Engineer: The target is a polyprenyl synthetase from Luteimonas fraxinea, possibly just one domain of it: MELEALLIAALREAGYGPDAIGSAMPRIIRIMQAEDVRIEMGRSLSRKEREYVRLQLELGLNVSEVVAGLQK

The starting binder is a nanobody: DVQLQESGGGLVQAGGSLRLSCAASGSVRSLIIMGWWRQAPGKEREFVARIFLFFDTRLADSVKGRFTISIDSAENTLALQMNRLKPEDTAVYYCFAVSNDDYWGQGTQVTVSS

Predicted structure:
């Protein structure tokens, strides 16, 4: 699946212009990844854990890597 | 800010169906994720279903094939169709939404009797 292409298409359909899409795309992807980390953990995350997740995703780690880090 | 209001909970016999709704109001254009979590007495809140940007859905393994998540973008209403309900589905169901912040509804009770 080409997630980026599907996201661009969905945002265009919602009425976003190309500049807005380009600037928002990395943040939108990180929001989705952060939720998937929460789902994989199977529980609520503390504020410190949520900040850890945000920072690791910003560094480019994927969901599986972030989950592994929280489970240590 | 976003406000979430759940409805549709209640008492139902095993094998029956319920449809939960969650009306979203406020800054709804910024929402990236909407979904449902549930909490049974004495247990931790657990994931049920979510929809990402109105198209990409994910359901918990325990509800796949029985529950369907959908969104009415014209009404900004999230729905959870729950079929073939089991006593194990008894819980408070919370509507959930994400943008820069997390938003939670107050919860709606679903009770499935045997």
């Amino acid at each position: 699946m080409e997630l980026e292409a599907l996201l661009i298409a969905a945002l265009r359909e919602a009425g976003y212009g190309p500049d807005a899409i380009g600037s928002a795309m990395p943040r939108i992807i990180r929001i989705m990844q952060a939720e998937d980390v929460r789902i994989e953990m199977g529980r609520s995350l503390s504020r410190k854990e949520r900040e850890y997740v945000r920072l690791q995703l910003e560094l480019g780690l994927n969901v599986s890597e972030v989950v592994a880090g929280l489970q240590k | 800010d976003v406000q979430l209001q759940e409805s549709g909970g209640g008492l139902v016999q095993a094998g029956g169906s319920l449809r939960l709704s969650c009306a979203a109001s406020g800054s709804v254009r910024s929402l990236i994720i909407m979904g449902w979590w549930r909490q049974a007495p004495g247990k931790e809140r657990e994931f049920v279903a979510r929809i990402f940007l109105f198209f990409d859905t994910r359901l918990a393994d325990s509800v796949k094939g029985r529950f369907t998540i959908s969104i009415d973008s014209a009404e900004n209403t999230l729905a959870l169709q729950m079929n073939r309900l089991k006593p194990e589905d008894t819980a408070v169901y919370y509507c959930f939404a994400v943008s820069n912040d997390d938003y939670w509804g107050q919860g709606t009770q679903v009770t499935v009797s045997s």

What is the site like?

Analyst: It is mostly helical. The target offers hydrophobic L3, L6, L7, A10, L11, I28, I31, M32 and I39, acidic E35, D36 and E40, and basic R27 and R38, with Y16, R43 and S44 in loops. Numbering is sequential along each chain, with no antibody scheme. All structures and rankings here are computed, and none has been checked by experiment. The starting nanobody has no reliable predicted placement on the target.

Engineer: Each variant is compared with the incumbent, the best design so far. How does the nanobody fare with R29V in CDR1 and N100L in CDR3?

Analyst: It ranks lower. A charged and a polar side chain become hydrophobic, but the binder still finds no dependable position, so there are no contacts to explain the drop.

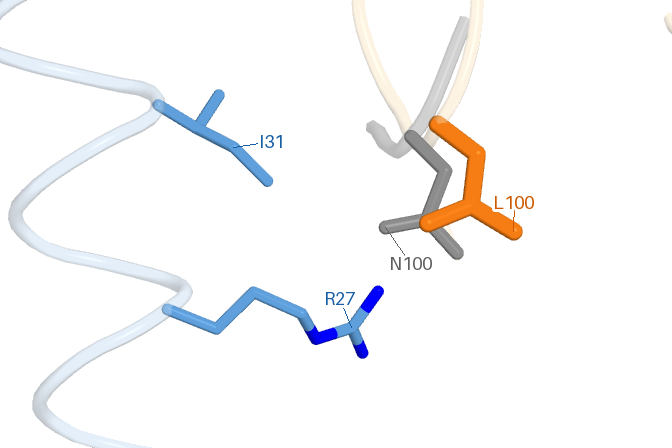
N100L near target R27 and I31, with the old side chain in gray, the new one in orange and target residues in blue. Each close-up shows one of several predicted models, with close polar atoms joined by dashes; the discussion ignores those that don't recur across predictions.

Engineer: What about R58K, in CDR2?

Analyst: That ranks lower. Lysine keeps the positive charge but replaces arginine's broad guanidinium group with a compact amine. With neither design convincingly docked, the cause is unclear.

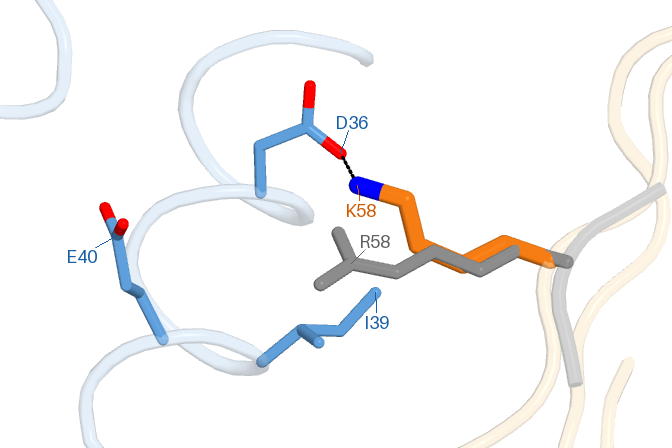
R58K with target D36, I39 and E40.

Engineer: And I33S/V98A, in CDR1 and CDR3?

Analyst: The ranking is about the same. Both side chains shrink and the placement stays uncertain, which says little about what these positions need. The starting design remains the incumbent.

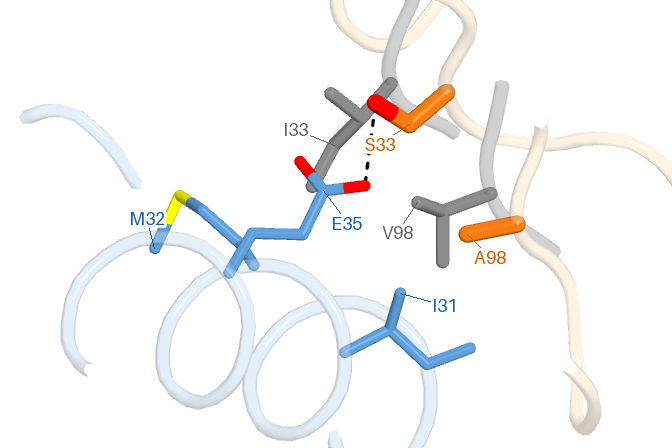
I33S/V98A with target I31, M32 and E35.

Engineer: What does I32F/I33K do in CDR1?

Analyst: This variant ranks lower. An aromatic ring and a positive charge replace neighbouring isoleucines without yielding a trustworthy complex, and neither mutation can be singled out.

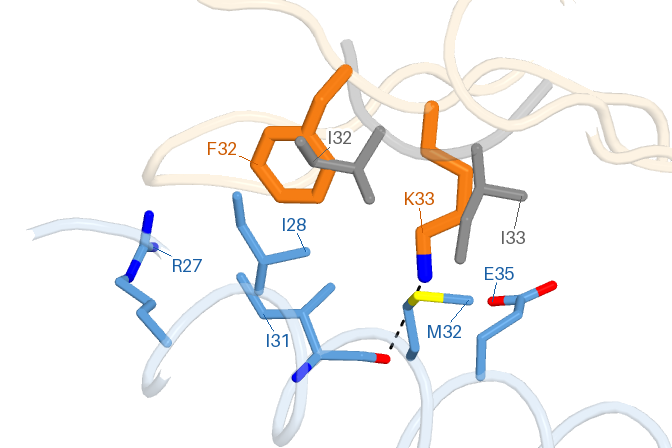
I32F/I33K with target R27, I28, I31, M32 and E35.

Engineer: How about N100D/D102R, both in CDR3?

Analyst: It ranks higher and becomes the incumbent. A credible pose appears, with binder D100 forming a salt bridge to target R27, and binder R102 to target E35. R102 also lies near the like charge of target R38, a possible cost. Matching the opposite charges along this helix plausibly fixes the binder's orientation, though the mutations arrive together and share the credit.

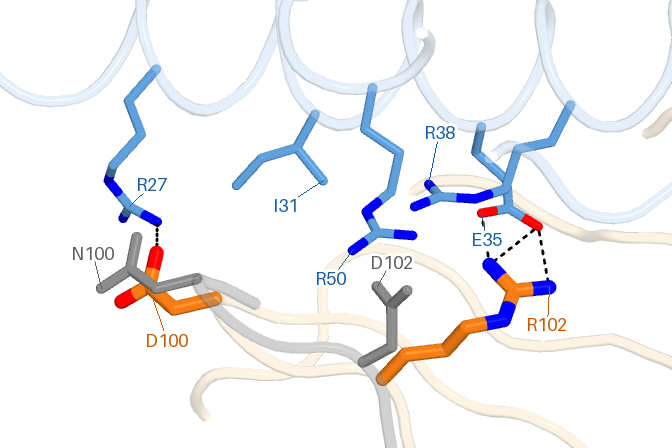
N100D/D102R with target R27, I31, E35 and R38.

Engineer: Next is I33V/F55V, in CDR1 and CDR2.

Analyst: The pair ranks higher and is carried forward. Binder position 33 keeps its contact with target E35 and gives up I31, while position 55 keeps target L6 and gives up L3. The neighbours rearrange: binder I32 and L53 reach target M32, and binder F52 trades target L7 and I28 for D36. The smaller side chains may let the loops settle differently against the helices, but their separate effects are unknown.

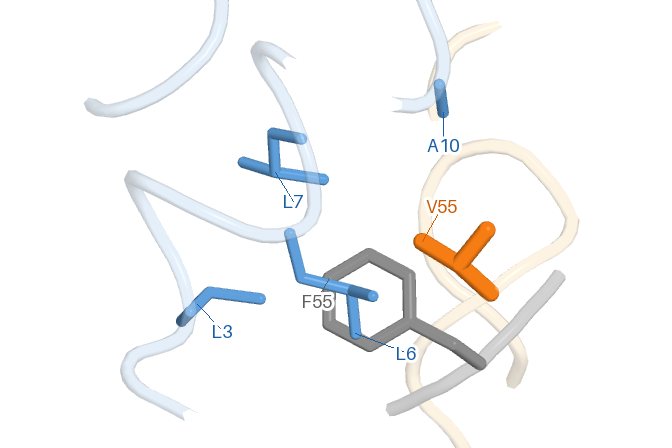
F55V with target L3, L6, L7 and A10.

Engineer: What happens with R50K in CDR2?

Analyst: It ranks far lower. In the incumbent, binder R50 makes a salt bridge with target D36 and rests against target I39. With lysine, the whole complex becomes uncertain. Since the charge is unchanged, arginine's reach and its ability to hydrogen-bond to a carboxylate probably matter here.

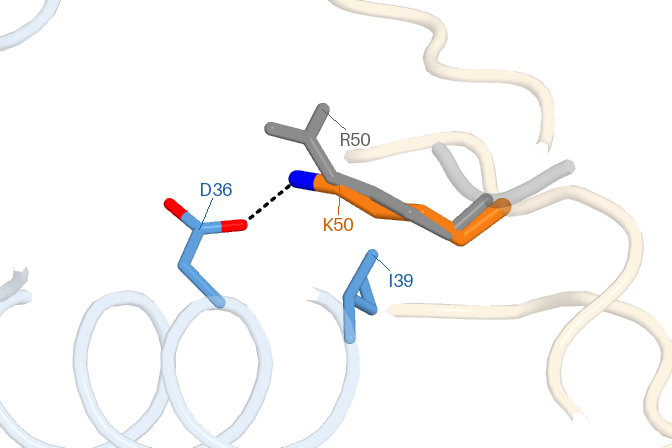
R50K with target D36 and I39.

Engineer: And F96L, at the base of CDR3?

Analyst: L96 ranks higher, giving a new incumbent. The phenylalanine lay against target E35, which the leucine only grazes. Binder V33 gains target M32, while binder F52 loses target L3. A bulky ring may be a poor neighbour for that glutamate, and removing it may let CDR1 seat better.

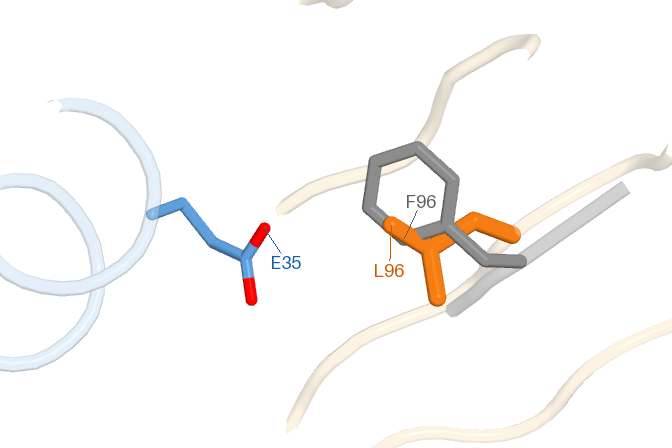
F96L with target E35.

Engineer: What does F52T do in CDR2?

Analyst: It ranks about level, so the incumbent keeps F52. The ring touches target M32 and D36, whereas threonine keeps only M32. Binder L53 gains target I28 and binder V55 gains target A10, but binder I32 and L53 both leave target M32. The gains and losses seem to cancel, suggesting the ring is dispensable.

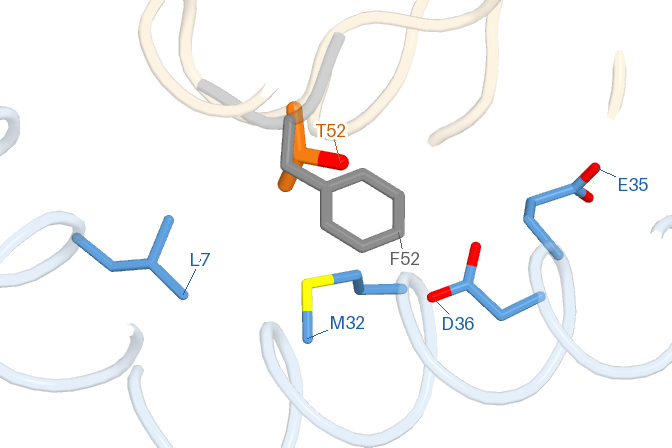
F52T with target L7, M32, E35 and D36.

Engineer: How does F52I/R58L compare?

Analyst: It ranks lower. Binder R58 forms salt bridges with target D36 and E40 and leans on target I39, and leucine retains only the I39 contact. Binder I52 keeps target M32 but loses D36. Elsewhere, binder R50 gains target I39 and binder V55 gains target A10, while binder I32 and L53 leave target M32. Position 52 has just tolerated a smaller residue, so the lost salt bridges are the likelier cause.

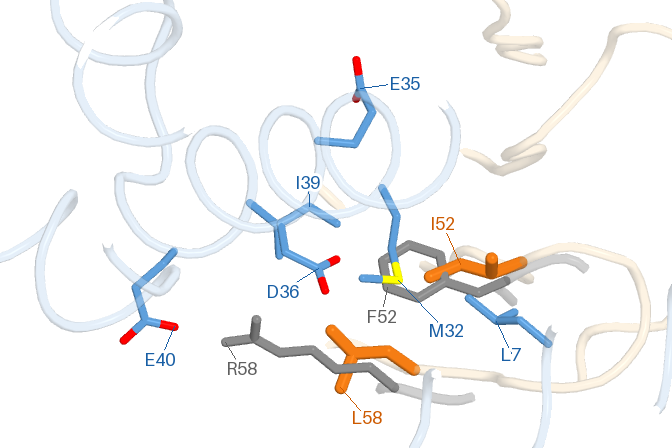
F52I/R58L with target L7, M32, D36, I39 and E40.

Engineer: And V55A/R58S, also in CDR2?

Analyst: This one ranks below the incumbent. Binder A55 only brushes target L6, where valine sat firmly, and binder S58 makes no lasting contact in place of arginine's hold on target D36, I39 and E40. Binder R50 picks up target I39, but binder L53 loses target M32. Both the reduced packing and the missing charge could contribute.

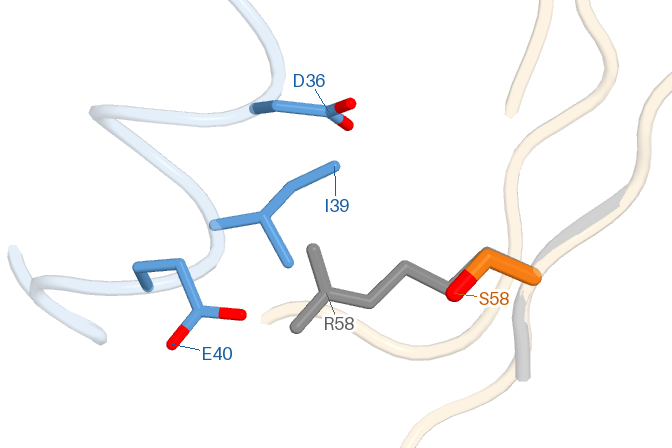
R58S with target D36, I39 and E40.

Engineer: What about R58Q alone?

Analyst: It ranks far lower, and the binder no longer docks reliably. Glutamine can hydrogen-bond but lacks the charge to pair with target D36 and E40. This isolates position 58 as important, although the contacts don't explain why the fall exceeds those of the leucine and serine variants.

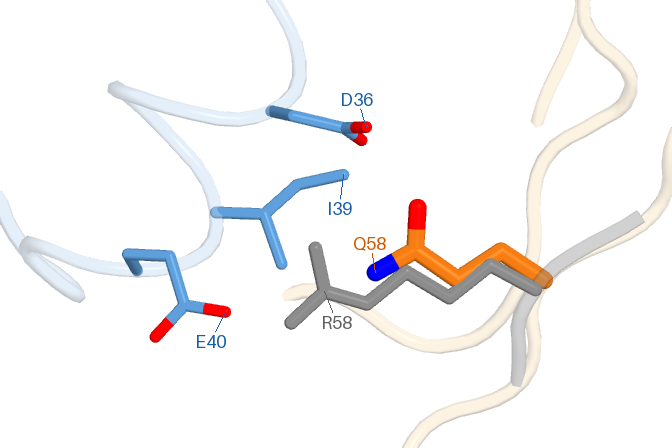
R58Q laid onto the earlier design's pose, with target D36, I39 and E40.

Engineer: What comes of L96F/R102K in CDR3?

Analyst: The variant ranks far lower. Binder F96 returns to target E35, binder V33 loses target M32, and binder R50 gains target I39. Binder K102 keeps the salt bridge to target E35 and stays near the positive charge of R38, but loses arginine's packing against that residue. Undoing F96L probably explains part of the drop, and its size suggests that lysine adds a cost. Arginines can stack their flat ends despite their like charges, which lysine cannot mimic.

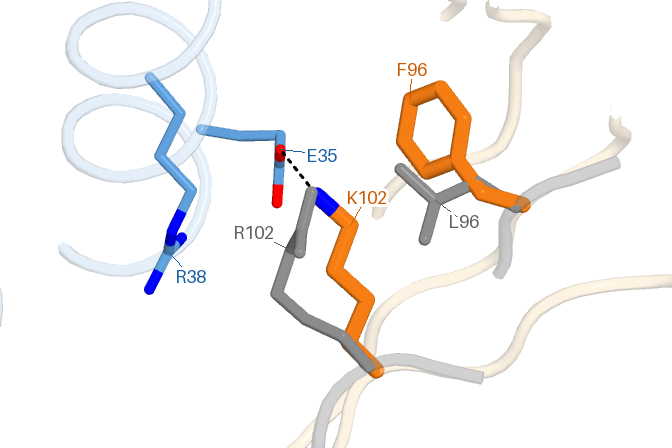
L96F/R102K with target E35 and R38.

Engineer: How does F54G in CDR2 fare?

Analyst: It ranks higher and takes over as incumbent. Neither residue has a persistent contact with the target, so the contacts don't explain the gain. Glycine may ease the turn of the loop, and it removes a hydrophobic ring with no apparent partner on the target.

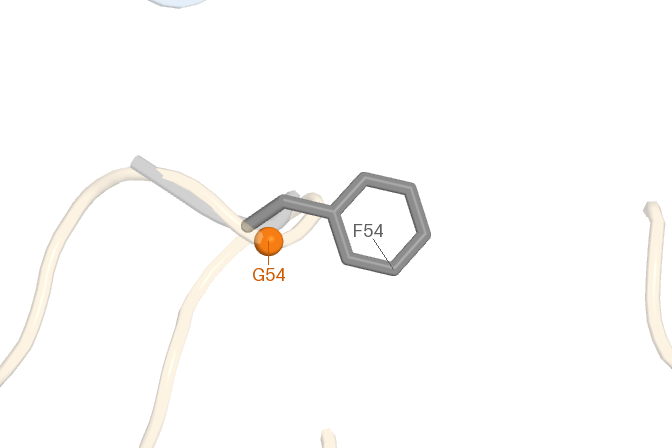
F54G, with no target residue close enough to be drawn.

Engineer: And F52Y/L53W, in the same loop?

Analyst: That ranks far lower. Binder L53 nestles against target L7, L11 and M32, while tryptophan retains only L11. Binder Y52 keeps target M32 but loses D36. The larger side chains probably fit this hydrophobic patch poorly, though the blame can't be divided between them.

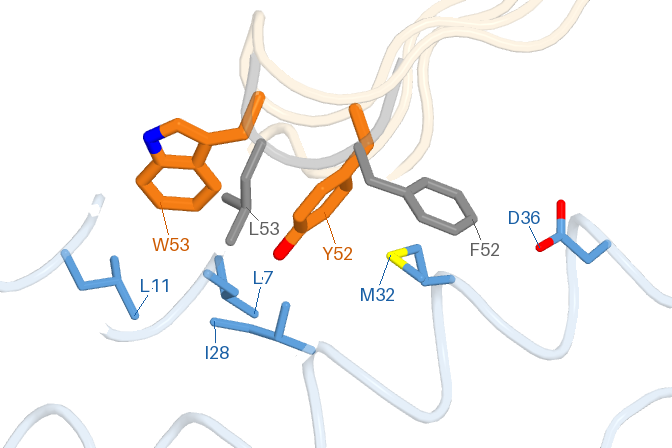
F52Y/L53W with target L7, L11, I28, M32 and D36.

Engineer: What about S99N in CDR3?

Analyst: The ranking is essentially unchanged, and S99 stays. Serine and asparagine both just skim target I31, so this position seems to sit at the rim, where either small polar residue serves.

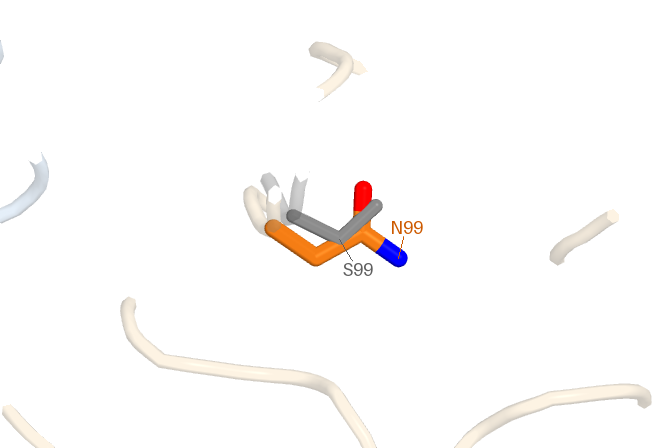
S99N, with no target residue close enough to be drawn.

Engineer: What does F52T do now that the binder carries G54?

Analyst: Here it ranks higher and is kept. Binder T52 gives up the ring's contact with target D36, keeps M32 and adds L7. Binder L53 gains target I28, while binder I32 and L53 leave target M32. This differs from the earlier F52T variant only by F54G, so the glycine may let the loop bring threonine against target L7. A mutation's value can depend on its neighbours.

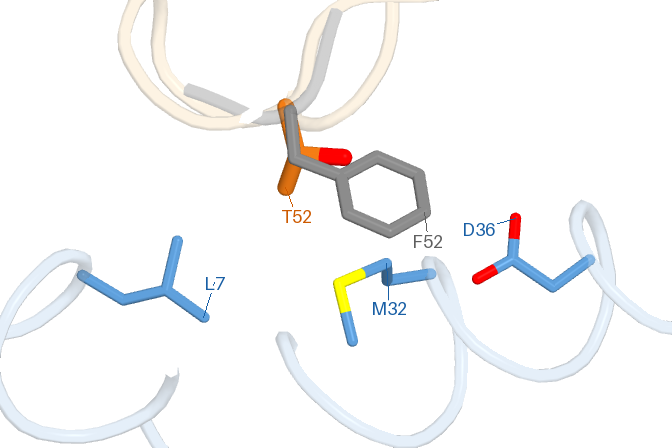
F52T with target L7, M32 and D36.

Engineer: Which design is best overall?

Analyst: That last one, which combines I33V/F52T/F54G/F55V/F96L/N100D/D102R. It ranks far higher than the start, and its predicted interface is confident.

Its sequence is: DVQLQESGGGLVQAGGSLRLSCAASGSVRSLIVMGWWRQAPGKEREFVARITLGVDTRLADSVKGRFTISIDSAENTLALQMNRLKPEDTAVYYCLAVSDDRYWGQGTQVTVSS

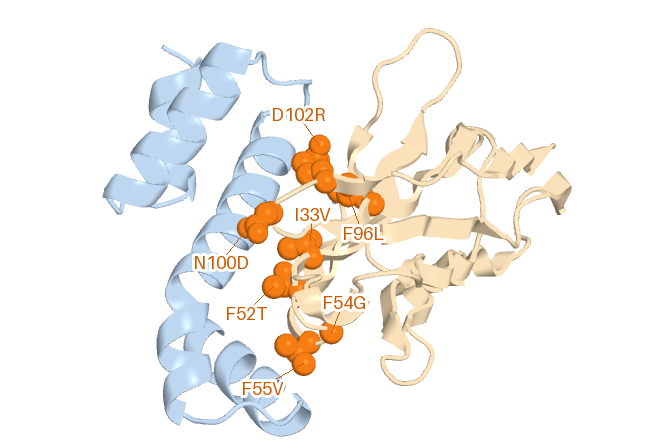
The whole final complex, with the target in pale blue, the binder in pale orange and the side chains that differ from the start as orange spheres.

Engineer: So what does this target want from a binder?

Analyst: The predictions favor matched charges alongside a compact hydrophobic surface. Binder R50 pairs with target D36, and binder R58 with target D36 and E40. These are the best-supported positions, since even lysine ranks lower at each, though at 58 that comparison precedes any reliable pose. In CDR3, the favored combination is binder D100 facing target R27 and binder R102 facing target E35 and R38.

For packing, the predictions favor modest side chains. Binder T52, L53 and V55 cover the patch of target L6, L7, A10, L11, I28 and M32, with binder D56 against target L3. Binder I32 meets target I28 and I31, binder V33 meets target M32 and E35, and binder V98 also lies against E35. The nanobody's framework residues W37 and F47 cover target I39, although no variant probes them. Glycine is preferred to phenylalanine at binder position 54, and leucine to phenylalanine at 96.

The predictions disfavor replacing the arginines at binder positions 50, 58 and probably 102, enlarging 52 and 53 together, and restoring the ring at 96. Around the charged anchors, a close fit appears to count for more than bulk.